The binder covers a patch of the YlqD protein from Brevibacillus where helices lie beside strands and a short loop. This surface mixes nonpolar and aromatic side chains with acidic and basic ones. The binder is a helical miniprotein of 77 residues.

Target sequence: MLTIYRSVQVKIIMTEAARAVLVDQYQRQIQQQKDEWQRWQFQAKKILADAKKKSAERYSLAQEKIAREERQRQEKLENLQYQLLQAEKLPIGSELDYQTVQSPVNIQVGDVWDEIMAGTEILIKDGRVHEIRQRT

Starting binder sequence: SFPIDPDFPLLSELMALLLEIGIDLEKARQFIQLLQSSPGYSSKKLKNIIRELENASEEEKEEIRKEVEEFVEENSQ

Modelled complex:
């Protein structure tokens, strides 16, 4: 007999309470990103001005670095806005991936490997285990 | 994609309990925001509040509802 660990998917069931918390969290992250972007814009202007005083090559390199940073920040903001829209749209009862946990299982010679590794899911509803789902 | 907050199950449980005792959605949302912004916020604090609500009698739930609503009113101005 040998003990191994298998992955168990933990999912959250969308409820009105869960939606309210999730929407609030995405809204706060979006505002945080907007505030960080505004602060960064002041810094970027200073970086460009300083680089321009030094050389055309340094100005061009600074412009490229700032453009990359702007793209990354815009992509992050767009991704958060998309996730907020999905949180607002998903029907009550929708299942959301939350995390994966490890569960021990004992194996022995002759066990059917696919049955041991069959998916197990844990559904959490408002902080409580609502269902433990097993593949058959 | 952004990961769900590790405290999400506790926060959603607290939200559900607040709604169950009759606090409207907006005040419950404001209470949780104020709680998360407070000094000493932790998952232990969340668990303690949840346990208090779970163990409360119907009379205690009414007092807790009033206290939450007063707290939100005092701190939302």

All structures and binding effects here are computed from modelled interfaces, not measured. Each step makes one or more swaps in the binder and is compared with the reference, the best design so far.

Does Ser1Asn+Phe8Gly+Pro9Asp strengthen predicted binding to the target?

Prediction: No, binding gets much weaker, and no reliable complex emerges. In the reference, Ser1 has no lasting contact, but on the first helix Phe8 rests against the target's Ile12, Ala18, Val21 and Leu22, and Pro9 against its Tyr98. Removing a ring and adding a charge there may both hurt, though this step cannot separate them.

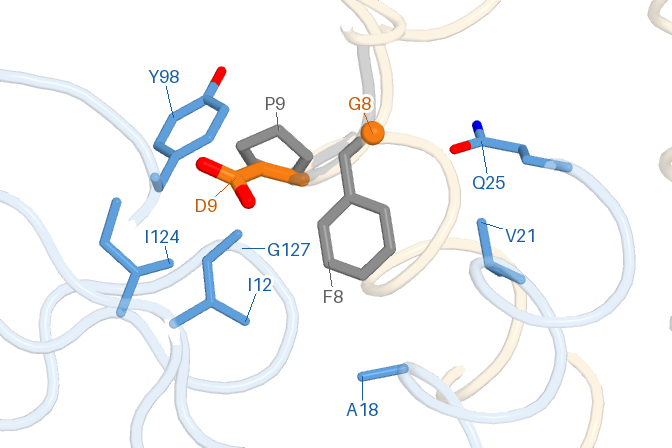
Phe8Gly and Pro9Asp near target Ile12, Ala18, Val21 and Tyr98, with old side chains gray, new ones orange and target residues blue. In every panel, a dashed line is a polar contact in that particular model; the text goes by what most predictions agree on, which may be fewer bonds.

Can Leu11Asn be expected to benefit engagement of the target?

Prediction: No, it is highly detrimental, leaving the binder without a dependable placement. Leu11, on the first helix, normally covers the target's Val21. A small polar amide is probably a poor partner for that hydrocarbon side chain.

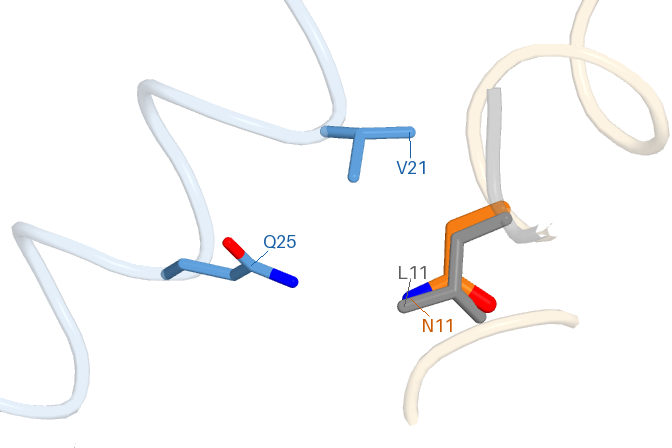
Leu11Asn beside target Val21 and Gln25.

Could you tell me whether Asp5Ser improves the computed affinity?

Prediction: No, affinity is about steady. Asp5, in the binder's opening loop, only grazes the target's Gln25 and Tyr98, whereas serine hydrogen-bonds to Gln25. Binder Phe2 also gains contacts, yet neither change brings a clear benefit, so the swap is dropped.

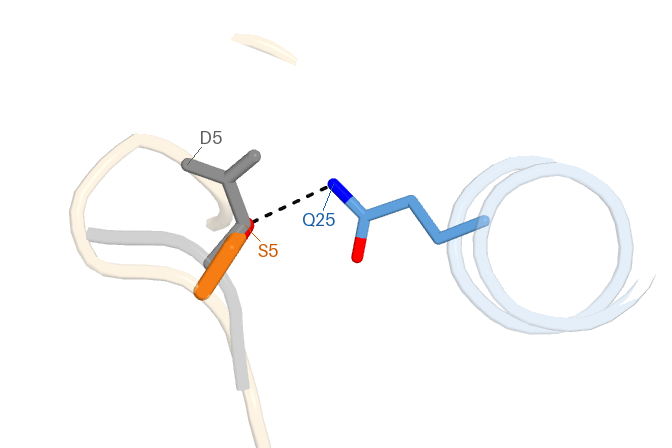
Asp5Ser with target Gln25.

How does Phe8His change modelled binding?

Prediction: It erodes binding severely, and the complex becomes uncertain. Histidine keeps an aromatic ring, but a smaller, more polar one. The target's Ile12, Ala18, Val21 and Leu22 offer no side-chain partners for its nitrogens, which plausibly explains why they favor phenylalanine.

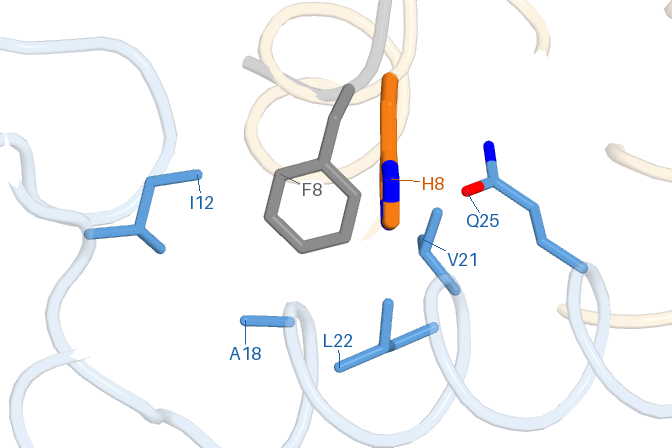
Phe8His among target Ile12, Ala18, Val21 and Leu22.

Up, down or flat: predicted binding after Ala16Gly?

Prediction: Essentially flat. Ala16, on the first helix, leans on the target's Asp126, while glycine merely brushes its Ala17, and binder Phe2 picks up contacts elsewhere. The alanine's methyl group seems to contribute little, and the reference stands.

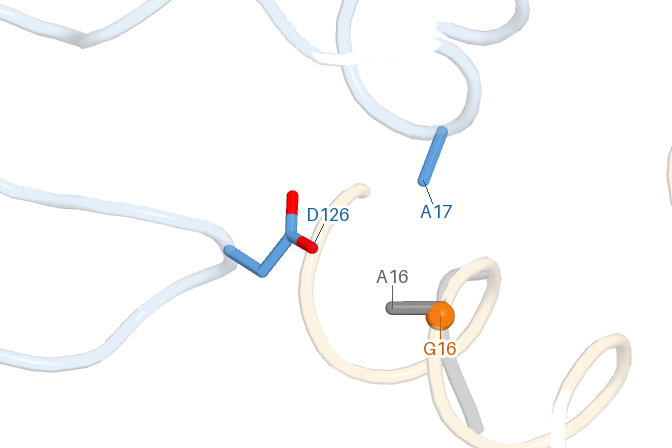
Ala16Gly near target Ala17 and Asp126.

Does Ser12Lys strengthen binding in the model?

Prediction: No, binding gets far weaker, with no trustworthy arrangement of the two chains. Binder Ser12 sits against the target's Ala18, where one helix meets the other. A long, charged lysine probably lacks both room and water there.

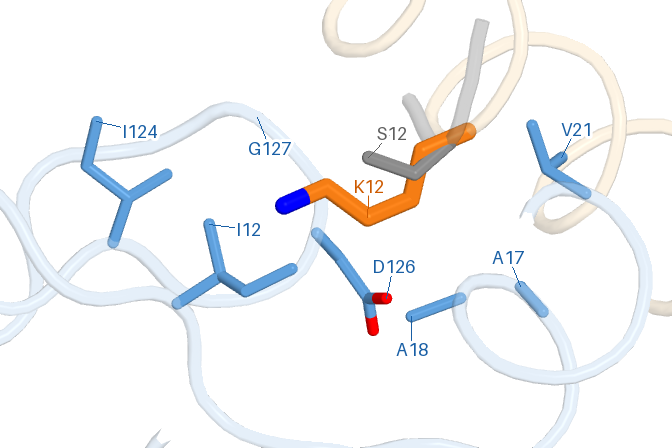
Ser12Lys with target Ala17, Ala18, Val21 and Asp126.

Can Phe2Gln be regarded as beneficial for predicted engagement?

Prediction: No, it is largely inconsequential and is not kept. Near the binder's tip, Phe2 lies against the target's Asn79 and Gln83, while glutamine finds its Leu80 instead. This end of the loop appears able to settle in several ways.

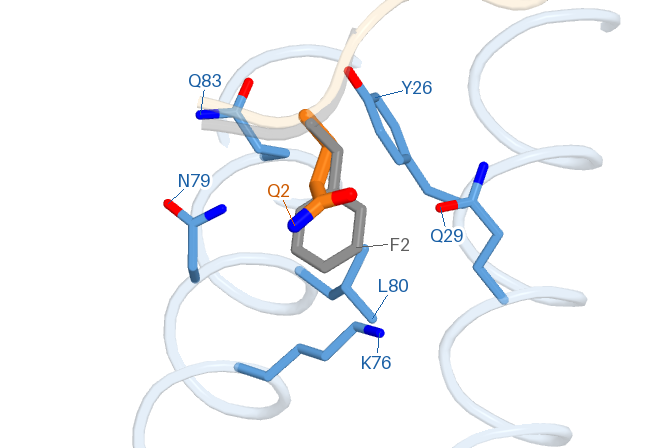
Phe2Gln near target Asn79, Leu80 and Gln83.

Would you say that Ser1Asn improves the expected affinity?

Prediction: No, affinity hardly moves, and serine stays. The binder's first residue goes from having no stable partner to skimming the target's Gln83. Since this swap is harmless alone, the loss in the first step likely comes from position 8, position 9 or both.

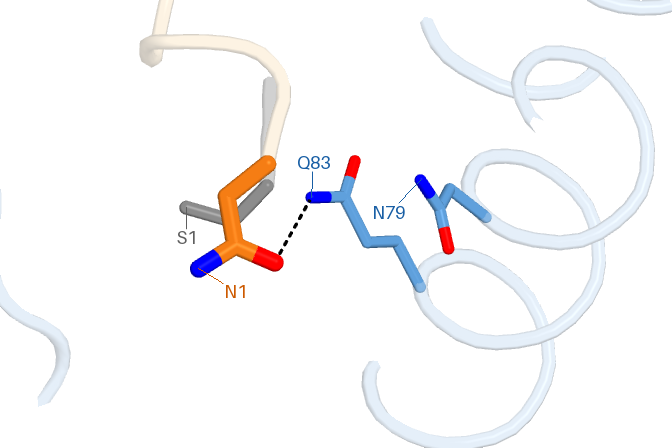
Ser1Asn near target Asn79 and Gln83.

How does Pro6Arg change computed binding?

Prediction: It boosts binding, and this design becomes the reference. Proline and arginine at this loop position both make a backbone hydrogen bond to the target's Tyr98. Binder Phe2 gains contact with the target's Tyr26, but that also happens in neutral steps. Removing proline's constraint may help the loop settle, though the contacts do not establish a cause.

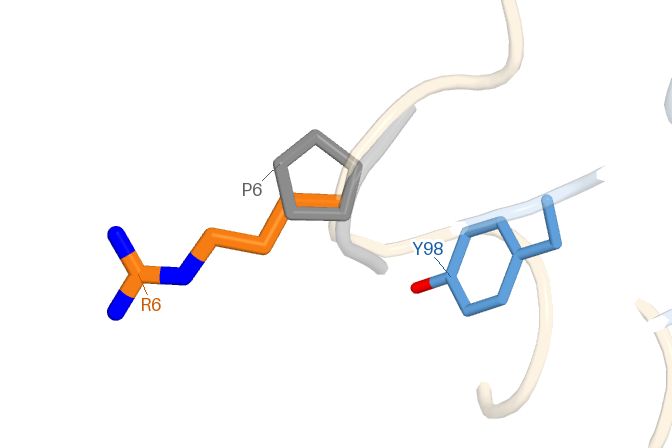
Pro6Arg beside target Tyr98.

Up, down or flat: modelled binding after Phe2Val+Pro3Trp+Gln36Tyr?

Prediction: Roughly flat, so the reference holds. Phe2 now spans the target's Leu22, Tyr26, Gln86, Ala87, Leu90 and Leu96, of which valine retains only Tyr26. Tryptophan keeps Pro3's contact with Tyr26, adds a backbone hydrogen bond to it and reaches target Gln29. On the binder's second helix, Tyr36 gives up glutamine's hydrogen bond to target Arg28, and Gln33 lets go of target Asp24. Gains and losses may cancel.

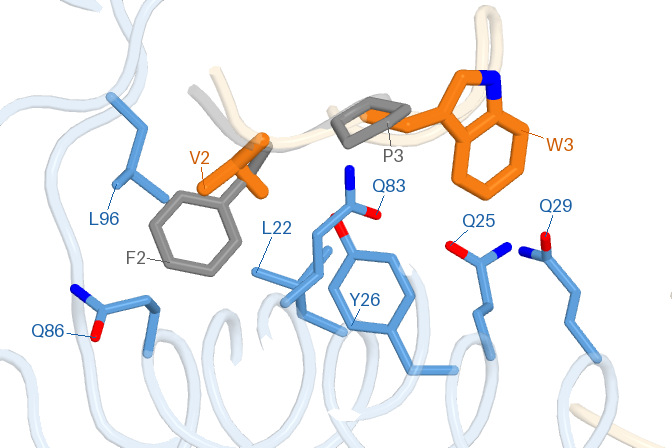
Phe2Val and Pro3Trp near target Leu22, Tyr26, Gln29 and Leu96.

Does Phe8Tyr+Leu11Glu+Arg29Leu strengthen predicted binding?

Prediction: No, binding gets much weaker, and no convincing complex forms. The swaps add a hydroxyl to the ring facing the target's nonpolar patch, put a charge beside its Val21, and remove the second helix's salt bridge to its Asp24. Any of these could contribute.

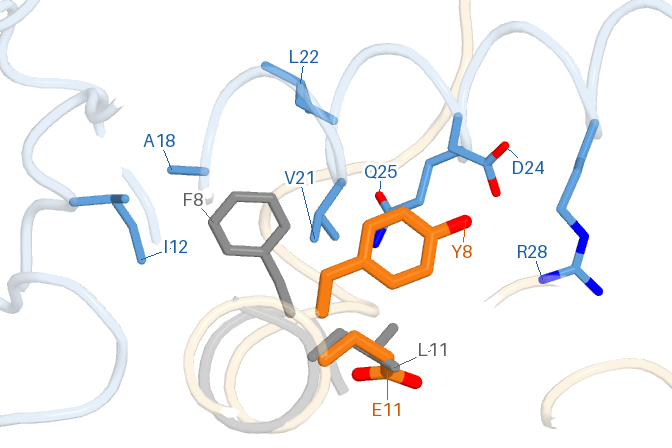
Phe8Tyr and Leu11Glu near target Ile12, Val21, Leu22 and Asp24.

Can Pro9Ala be expected to benefit engagement?

Prediction: Yes, it is beneficial and joins the reference. Alanine keeps proline's contact with the target's Tyr98 and adds a backbone hydrogen bond to it. Unlike proline, alanine has a backbone NH to donate, which may explain the gain. Binder Phe8 also reaches Tyr98 and Pro3 hydrogen-bonds to target Tyr26, although Glu13 loses its salt bridge to target Arg128.

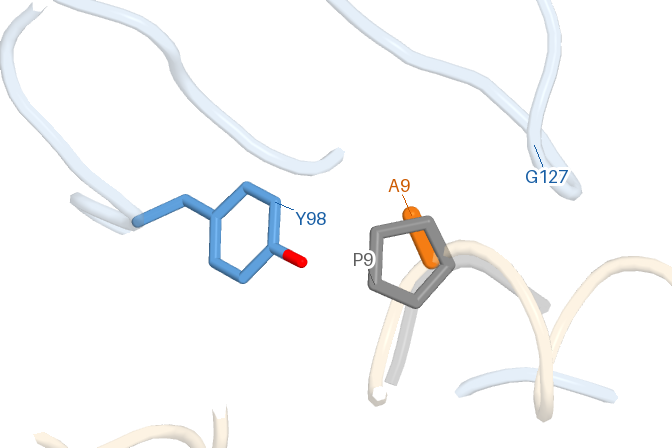
Pro9Ala with target Tyr98 and Gly127.

Could you tell me whether Glu13His+Gln33Asn+Ser37Asp improves the computed affinity?

Prediction: Yes, affinity improves, and all three swaps carry forward. Histidine touches the target's Asp126 and Gly127 as glutamate does, but without placing a negative charge near that aspartate. On the second helix, Asn33 keeps glutamine's hydrogen bond to target Asp24 and adds one to target Arg28. Asp37 forms a salt bridge with Arg28 where serine has no regular partner, while binder Gln36 trades its hydrogen bond to Arg28 for simple contact. Better charge matching is a plausible reason, but no single swap can claim the credit.

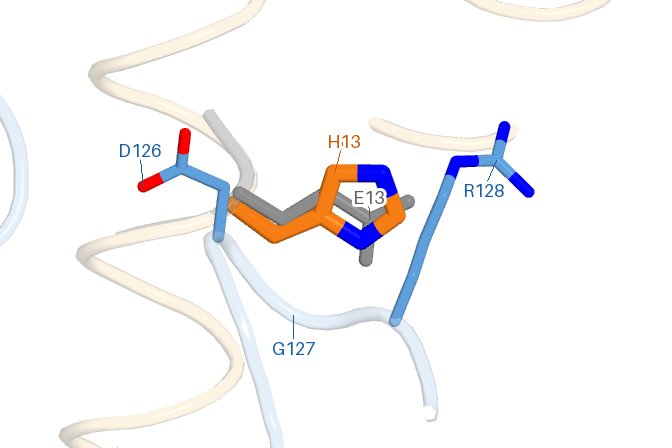
Glu13His beside target Asp126, Gly127 and Arg128.

How does Ser12Val change modelled binding?

Prediction: It boosts binding, giving a new reference. Serine touches only the target's Ala18, whereas valine meets Ala17, Ala18 and Val21, and binder Phe8 shifts from Ala18 toward target Leu96. Together with the lysine result, this suggests a snug space suited to a compact, nonpolar side chain.

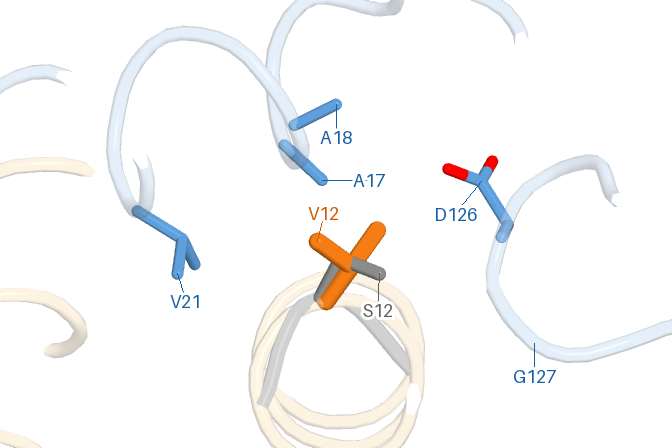
Ser12Val against target Ala17, Ala18 and Val21.

Up, down or flat: expected binding after Arg6Met+Leu11Trp+His13Asn?

Prediction: Down, so the swaps are discarded. Each position keeps its target partners: Tyr98 for the backbone of Met6, Val21 for Trp11, and Asp126 and Gly127 for Asn13. However, binder Phe8 loses target Leu96, and Arg29 loses target Ala20. The bulky tryptophan might disturb the fit, but the contacts single out no cause.

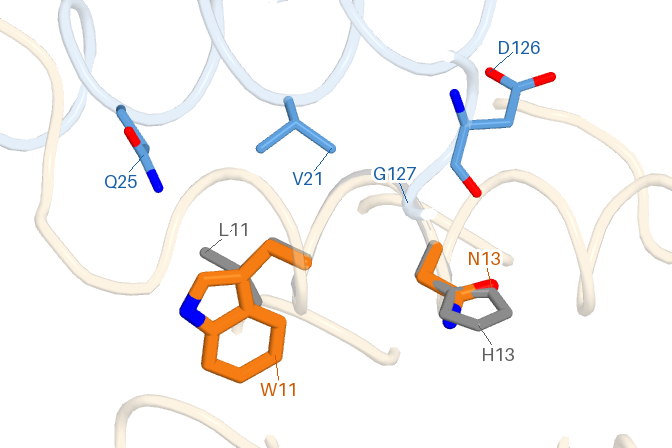
His13Asn and Leu11Trp near target Val21, Gln25, Asp126 and Gly127.

Does Arg51Ser strengthen predicted binding?

Prediction: No, binding stays about the same, and arginine remains. Neither side chain at this position on the binder's third helix makes lasting contact with the target, which probably explains the indifference.

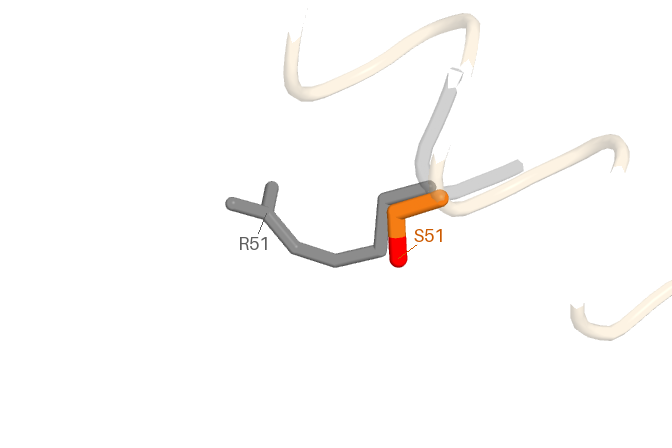
Arg51Ser, with no target residue near enough to draw.

Can Leu11Met+Met15Gly+Asn33Glu be regarded as beneficial for computed engagement?

Prediction: No, it is strongly detrimental and is set aside. Met11 still covers the target's Val21, but Gly15 only brushes its Ala17, where methionine lies across both. Glu33 gives up asparagine's hydrogen bond to target Arg28 and brings a negative charge close to target Asp24. Lost packing, a more flexible helix and repulsion could all play a part.

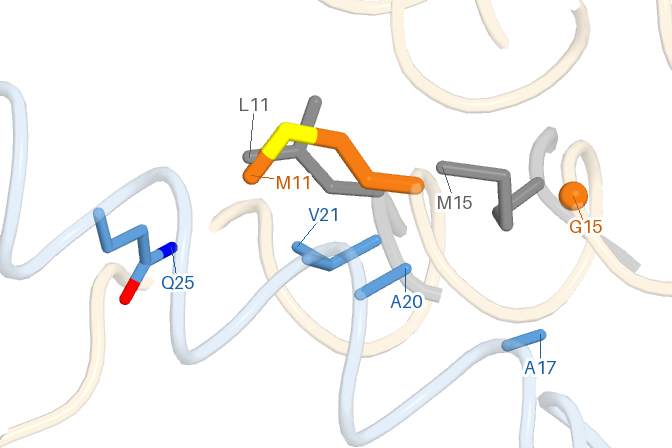
Leu11Met and Met15Gly near target Ala17, Ala20 and Val21.

The best design overall carries Pro6Arg+Pro9Ala+Ser12Val+Glu13His+Gln33Asn+Ser37Asp. It is predicted to bind far better than the starting binder, with a confidently modelled interface.

Final binder sequence: SFPIDRDFALLVHLMALLLEIGIDLEKARQFINLLQDSPGYSSKKLKNIIRELENASEEEKEEIRKEVEEFVEENSQ

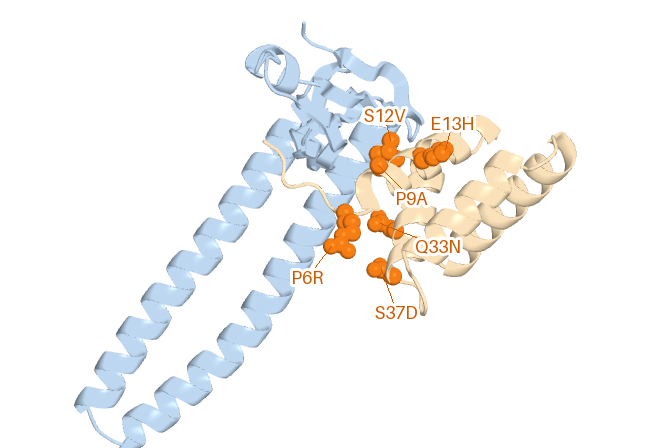
The whole final complex, with the target pale blue, the binder pale orange and the side chains that differ from the start as orange spheres.

The predictions favor a nonpolar face on the binder's first helix, covering the target's Ile12, Ala17, Ala18, Val21 and Leu22. That means phenylalanine at binder position 8, leucine at 11 and a compact valine at 12, with methionine at 15 supported less directly. Beside the target's Tyr98, they prefer arginine at 6 and alanine at 9 to the prolines, with the backbone supplying the hydrogen bonds.

Around this core, the favored combination is histidine at binder position 13 by the target's Asp126, with asparagine at 33 and aspartate at 37 facing its Arg28. The binder's Arg29 and Glu54 pair with the target's Asp24 and Arg128, though neither is tested alone. Binder positions 1, 2, 5, 16 and 51 tolerate the swaps tried. The models argue chiefly against polar replacements at 8 and 11 and a long, charged side chain at 12, and more tentatively against glycine at 8 or 15 and an acid at 33, close to the target's Asp24.